Q: The target is an acetyltransferase (GNAT) domain-containing protein from Haloferacaceae: MGTSHDADVRPATGGDLVAVMRLLDAAVLEADAAVVSDRIDEGAVLVADGDGRVVGALVLDADADTAHVDAVAVQTERRGRGIGSALVEAAAASVDGDLTAEFDERVRPFYESLGFDVSAADENSENSDRTRLRGRLRGSR

The starting binder is a nanobody: QVQLVESGGGLVQVGGSLRLSCVVSGSGFSFLLIGWYRQAPGKRREMVADIYWNGYTEYAGSVKGRFTISRDNAKKTSYLQMNNVKPEDTGVYYCRLRRKSSYWGQGTQVTVSS

Predicted complex (target, then binder):
């Protein structure tokens, strides 16, 4: 029962701000509440709603034809159940253009499994201690 | 450059129906959240309905059950179906594309007559 994906992905609304910020904080992601509130007002935040609880969130920066995934956070107890994939897939479906993300190499298999083309990120390509990667998922056009 | 053009306004009798359209033109923009607002004479502009990219909707309490917002993503168009209209529905109706800087149409007048 608790191992199946049972969360619905929907746009976040103003009432979701606190829950989204808690998820980002628990994932140790720095996020400005004012910025996230603005993104909610733009329709650029997606949440996974499991049994009336926000259990995952994705924050987009949706410029012209390209959108960037600024953050993805899933409640720790629910990771590995496809919620992150569902959020990213819904984000890709919400825009016409490409979807980009930056991440470290430990999560590379996740983005590759979703079809992202992965390369070294420019600003971190010379970091000897760790590699930042950039993924790009081509839009349906 | 994004432009919004409303149409479909006019005179409608109490209890009648009217359908408004908002066409968003231009390119290179995300058509994520579009909504309808209205402004009666001497009053502030108020939210009427919003519709998200996936079809999720929100309505002001005063129009819930009477108005229906919809969208056609291929045409970058939103519609507002106004049924069982009341005198207090009189006003200028605006569509709004929510982005970092919101884009507004110029408005279309709806006048409900008894």
């Amino acid at each position: 029962m608790g191992t199946s994906h049972d969360a619905d992905v929907r746009p976040a609304t103003g009432g979701d701000l606190v829950a989204v910020m808690r998820l980002l904080d628990a994932a140790v992601l720095e996020a400005d509440a004012a910025v996230v509130s603005d993104r909610i007002d733009e329709g650029a935040v997606l949440v996974a709603d499991g049994d009336g609880r926000v259990v995952g969130a994705l924050v987009l920066d949706a410029d012209a034809d390209t959108a960037h995934v600024d953050a993805v956070a899933v409640q720790t107890e629910r990771r590995g159940r496809g919620i992150g994939s569902a959020l990213v897939e819904a984000a890709a479906a919400s825009v016409d253009g490409d979807l980009t993300a930056e991440f470290d190499e430990r999560v590379r298999p996740f983005y590759e499994s979703l079809g992202f083309d992965v390369s070294a990120a420019d600003e971190n390509s010379e970091n000897s201690d760790r590699t930042r990667l950039r993924g790009r998922l081509r839009g349906s056009r | 450059q994004v432009q919004l053009v409303e149409s479909g306004g006019g005179l409608v009798q109490v209890g009648g129906s009217l359908r408004l359209s908002c066409v968003v033109s231009g390119s290179g923009f995300s058509f994520l959240l579009i909504g309808w607002y209205r402004q009666a004479p001497g009053k502030r502009r108020e939210m009427v309905a919003d519709i998200y990219w996936n079809g999720y909707t929100e309505y002001a309490g005063s129009v819930k059950g009477r108005f229906t917002i919809s969208r056609d993503n291929a045409k970058k168009t939103s519609y507002l179906q106004m049924n069982n209209v009341k005198p207090e529905d009189t006003g200028v109706y605006y569509c709004r594309l929510r982005r970092k800087s919101s884009y507004w149409g110029q408005g279309t007048q709806v006048t409900v007559s008894s």

A: All the structures and effects of replacements here are computed predictions, not measurements.

Q: The binder's Trp53 rests on target Pro11, Leu46 and Ser94, and its Arg98 hydrogen-bonds to the backbone of target Asp41. What's the verdict on the first trial, W53T with R98E?

A: Unfavourable, with far weaker predicted binding and no reliable placement of the binder. Threonine may cover too little surface, and glutamate may be repelled by this acidic region. The starting design remains the current lead.

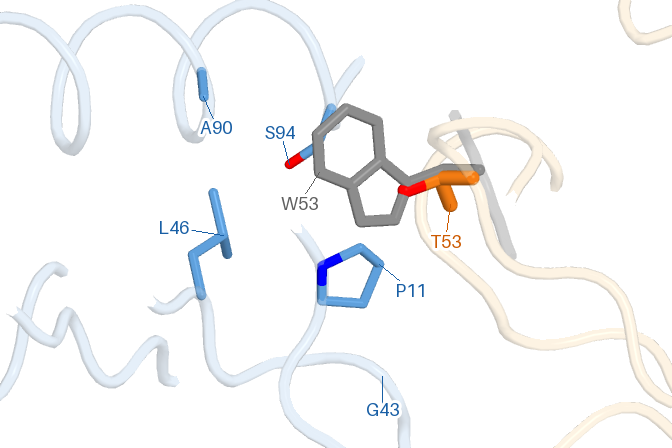
W53T, overlaid on the earlier pose near target Pro11, Leu46 and Ser94, with the old side chain gray, the new one orange and target residues blue. Dashes in these pictures mark polar contacts in a single prediction; the discussion ignores those that don't recur across predictions.

Q: Binder Leu32 sits against target Ala44 and Ser94, while binder Tyr56 and Glu58 graze target Thr13. Would L32F, Y56F and E58W make predicted binding weaker or stronger?

A: Much weaker, most likely, and no clear binding mode emerges in the prediction. Phenylalanine might crowd leucine's spot, though any of the three could be responsible.

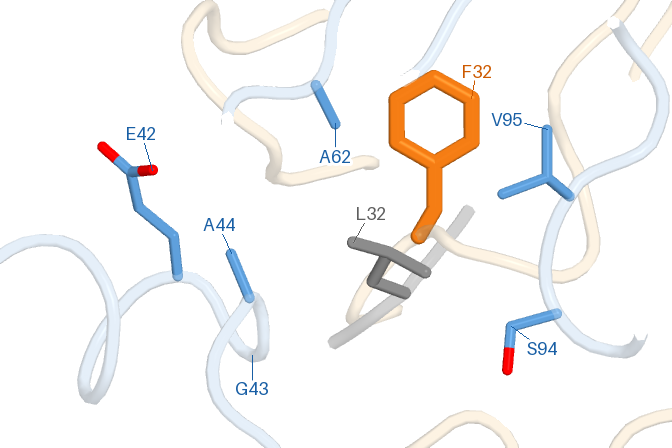
L32F beside target Gly43, Ala44 and Ser94.

Q: Binder Gly28 and Phe29 skim target Ala64 and Asp65, and binder Trp53 covers target Pro11, Leu46 and Ser94. Are G28R, F29Y and W53F expected to make a weaker binder?

A: Yes, it is predicted to be weaker. Its placement is uncertain, so the contacts cannot explain the loss.

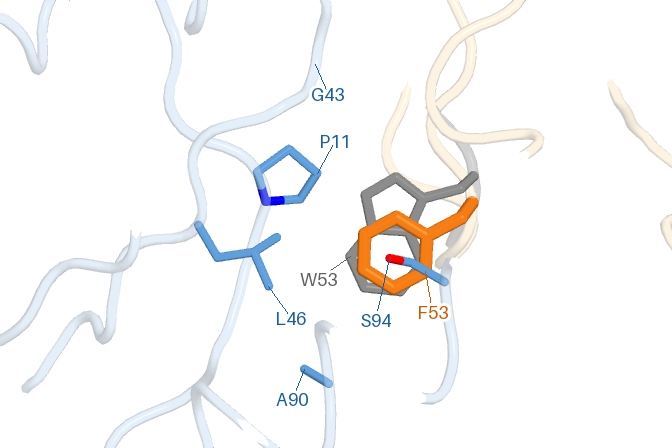
W53F near target Pro11, Leu46 and Ser94.

Q: The binder's Tyr52 lies against target Pro11 and Gly43. Summarise the consequence of Y52I.

A: Greatly reduced binding is expected, with no settled pose. A flat aromatic ring fits well against proline and glycine, and branched isoleucine probably cannot reproduce that fit.

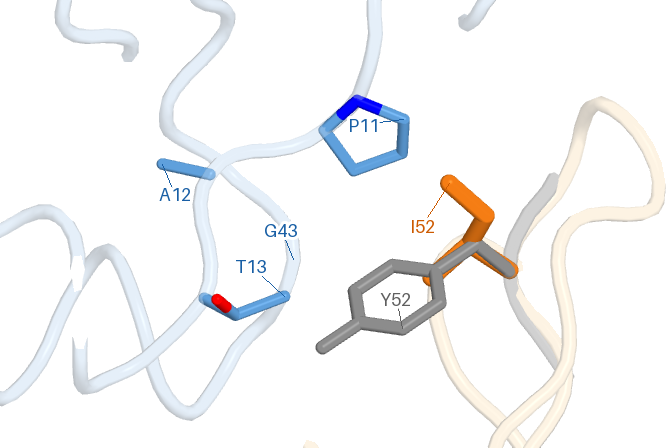
Y52I, overlaid on the earlier pose, with target Pro11 and Gly43.

Q: Is G28S with F29L and Y52R bad news? The first two sites brush target Ala64 and Asp65, and the third meets target Pro11 and Gly43.

A: Yes, modelled binding suffers badly, and the complex is poorly defined. Losing the binder's Tyr52 ring is a plausible cause, given Y52I.

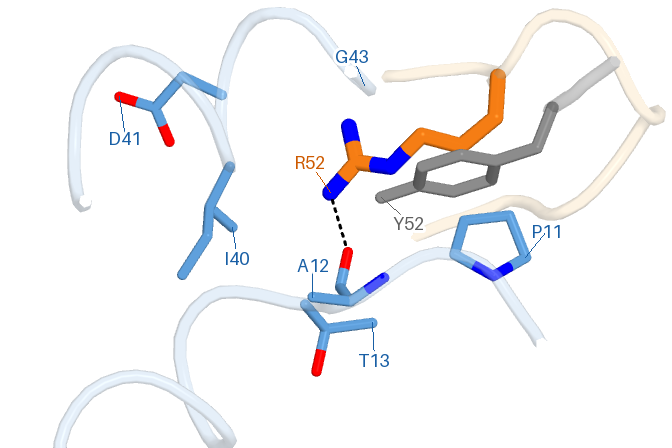
Y52R near target Pro11, Asp41 and Gly43.

Q: Binder Phe29 only just reaches target Ala64 and Asp65, as binder Tyr56 does target Thr13. What's the verdict on F29V with Y56L?

A: Favourable: predicted binding improves, and this becomes the current lead. Binder Val29 has no consistent contact, and Leu56 grazes target Pro11. Binder Arg99 gains a hydrogen bond to the backbone of target Ala62, while binder Lys100 loses its salt bridge to target Asp63. Both rings seem dispensable, but the contacts don't clearly explain the gain.

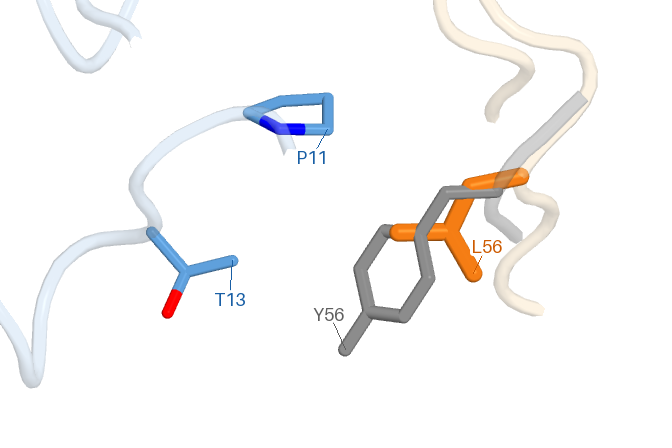
Y56L beside target Pro11 and Thr13.

Q: Binder Gly28 skims target Ala64 and Asp65, binder Leu32 meets target Gly43, Ala44 and Ser94, and binder Asn54 touches target Pro11. Is a G28S, L32Y and N54H variant predicted to bind more weakly or more strongly than the current lead?

A: Far more weakly, according to the prediction, with no dependable pose. As with L32F, a ring at binder position 32 may be too bulky, though neither trial isolates it.

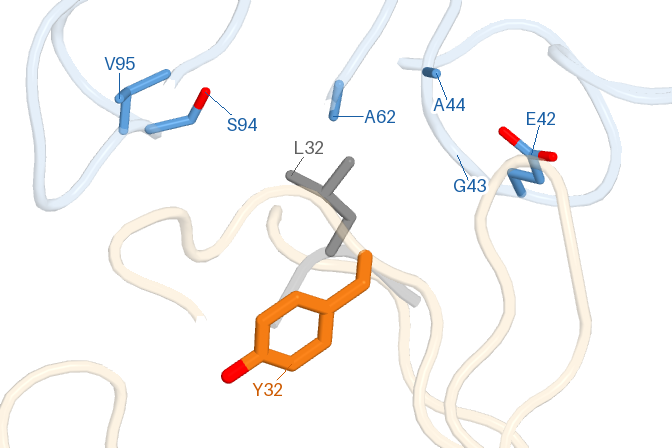
L32Y near target Gly43, Ala44 and Ser94.

Q: Binder Tyr52 rests on target Pro11 and Gly43. Binder Arg99 lies against target Asp63, forms a salt bridge with it and hydrogen-bonds to the target backbone at Ala62 and Asp63. Do Y52N and R99P weaken modelled binding?

A: Yes, greatly, in the prediction, and the binder finds no definite position. The tyrosine ring is lost again, and proline may distort the CDR3 loop.

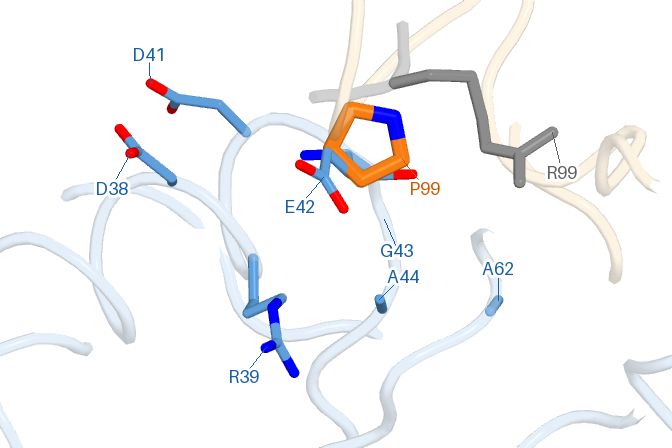
R99P, overlaid on the earlier pose, with target Glu42 and Ala62.

Q: Binder Ser30 lightly touches target Ala62, Val95 and Asp96, and binder Leu33 presses on target Glu42 and Gly43. Summarise the effect of S30T with L33Y.

A: Sharply reduced computed binding, without a trustworthy pose. Tyrosine may be too large for leucine's place, although threonine could contribute.

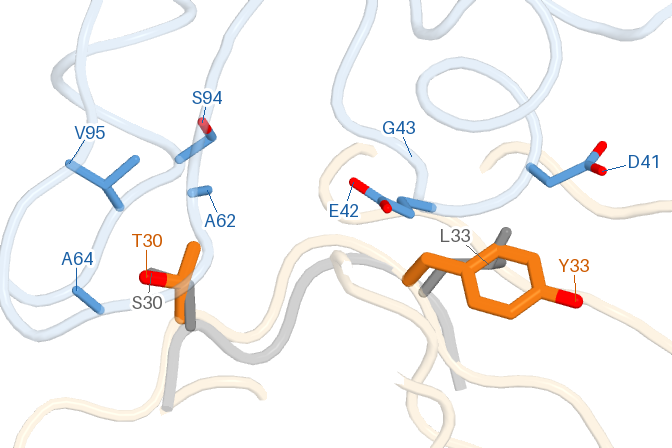
S30T and L33Y with target Glu42, Gly43, Ala62 and Val95.

Q: The binder's Asn54, Arg98 and Arg99 contact the target at Pro11, Asp41 and the Ala62–Asp63 stretch, respectively. Are N54L, R98F and R99G bad news?

A: Yes, predicted binding falls steeply, leaving the placement unresolved. Removing two positive charges beside acidic target residues may hurt, and glycine may loosen the loop.

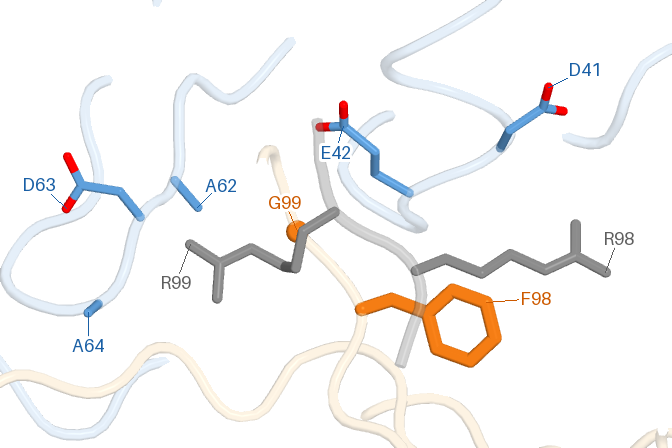
R99G and R98F near target Asp41, Glu42 and Asp63.

Q: Binder Leu33 sits on target Glu42 and Gly43. What's the verdict on L33N alone?

A: Unfavourable, with much weaker modelled binding and no convincing pose. Asparagine is close to leucine in size but polar, which suggests that this spot needs nonpolar packing.

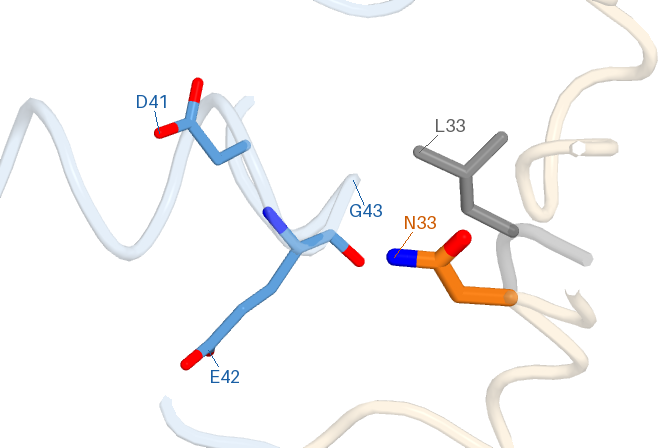
L33N beside target Asp41, Glu42 and Gly43.

Q: Binder Gly28 grazes target Ala64 and Asp65, binder Ser30 brushes target Ala62, Val95 and Asp96, and binder Leu32 meets target Gly43, Ala44 and Ser94. Is computed binding weaker or stronger with G28T, S30R and L32E?

A: Far weaker is the prediction, with no clear arrangement. Burying a charge in leucine's place is probably costly, though the other replacements may share the blame.

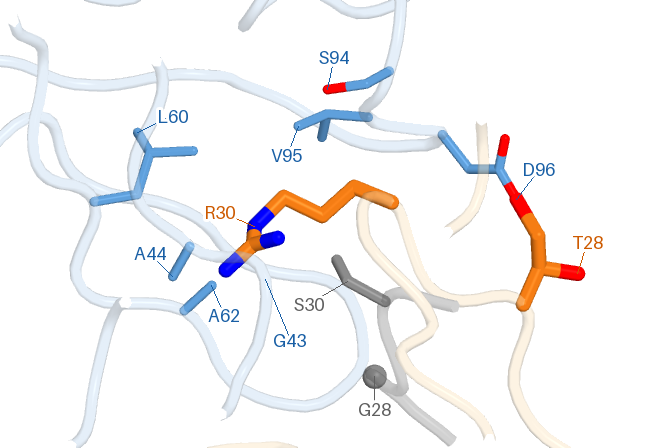
S30R and G28T near target Ala62, Val95 and Asp96.

Q: Binder Leu32 keeps those contacts, binder Tyr52 covers target Pro11 and Gly43, and binder Arg99 holds target Ala62 and Asp63. Are L32V, Y52L and R99Y predicted to make a weaker binder?

A: Yes, a much weaker one is expected, and it cannot be placed reliably. The missing ring at binder position 52 is again a suspect, but three contacting side chains change together.

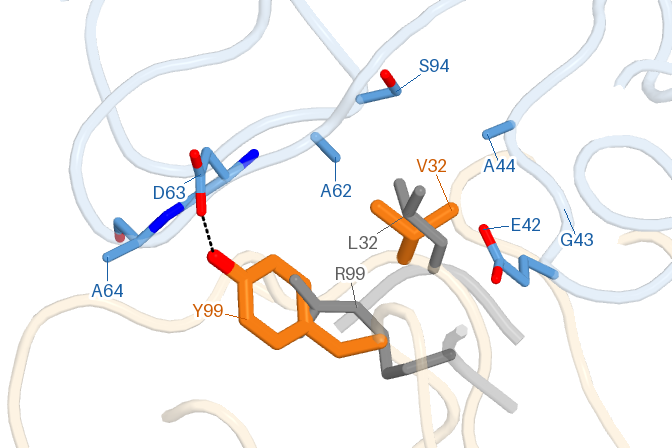
R99Y and L32V with target Ala44, Ala62, Asp63 and Ser94.

Q: Binder Leu56 just reaches target Pro11. Summarise the consequence of L56R.

A: Reduced predicted binding. The new arginine lies near target Arg10, so repulsion between positive charges is the likely reason. The current lead still carries only F29V and Y56L.

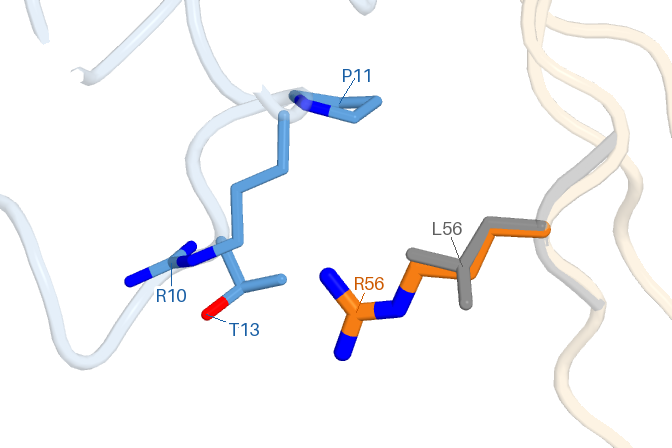
L56R near target Arg10, Pro11 and Thr13.

Q: Binder Arg98 leans on target Asp41. Is R98H bad news?

A: No, good news: computed binding rises, and R98H joins the current lead. Histidine settles against target Glu42. Binder Arg99 loses its packing against target Asp63 and its hydrogen bond to that residue's backbone, while binder Lys100 no longer sits near target Arg39. A compact ring's fit, or less repulsion, may explain the gain.

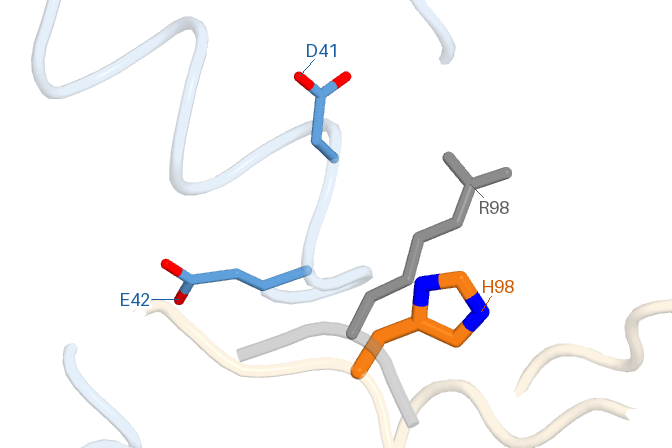
R98H beside target Asp41 and Glu42.

Q: The backbone of binder Gly28 now hydrogen-bonds to target Asp96. Binder Trp53 covers target Arg10, Pro11, Leu46 and Ser94, and binder Arg99 touches target Ala62 and hydrogen-bonds to its backbone. What's the verdict on G28S, W53V and R99M?

A: Favourable: predicted binding improves, and all three are kept. The pose shifts, and binder Ser28 and Val29 form backbone-to-backbone hydrogen bonds with target Ala64. Binder Val53 touches target Ser94, and binder Met99 lies along target Asp63 and Ala64. The binder's Ser27 and Val29 gain packing against target Ala64 and Asp65, respectively. Its Ser30 leaves target Val95, and its Lys100 loses a backbone hydrogen bond to target Glu42. The backbone pairing may outweigh these losses, but no single replacement can take the credit.

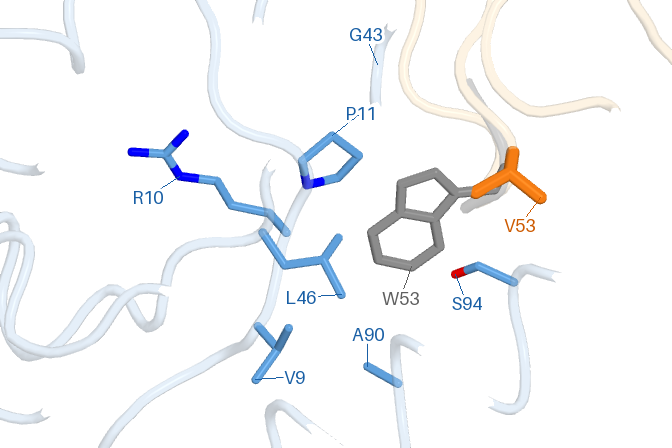
W53V near target Pro11, Leu46 and Ser94.

Q: Which design is best overall?

A: The one carrying G28S, F29V, W53V, Y56L, R98H and R99M, which has a confidently modelled interface and is predicted to bind far better than the start: QVQLVESGGGLVQVGGSLRLSCVVSGSSVSFLLIGWYRQAPGKRREMVADIYVNGLTEYAGSVKGRFTISRDNAKKTSYLQMNNVKPEDTGVYYCRLHMKSSYWGQGTQVTVSS

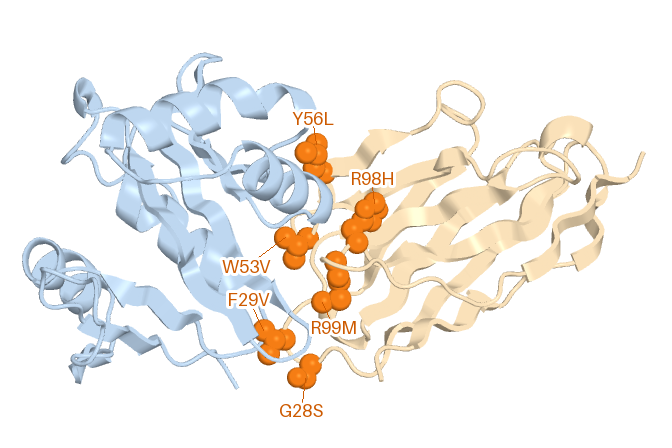
The final complex, with the target pale blue, the binder pale orange and side chains that differ from the start as orange spheres.

Q: What does this target want from a binder?

A: The predictions favour an aromatic Tyr52 against target Pro11 and Gly43, and a medium-sized, nonpolar Leu33 against target Glu42 and Gly43. Single replacements support both. Binder Leu32, against target Gly43, Ala44 and Ser94, also looks worth keeping, though it only changes alongside other residues.

Around that core, they favour binder His98 at target Asp41 and Glu42 and, as a combination, small side chains at binder positions 28, 29 and 53 with Met99, where the CDR1 backbone pairs with target Ala64. The binder's Lys76 and Lys100 supply salt bridges to target Asp96 and Asp61, respectively.

They disfavour losing the ring at binder position 52, a polar residue at 33, a positive charge at 56 and, less certainly, bulky rings at 32 or 33.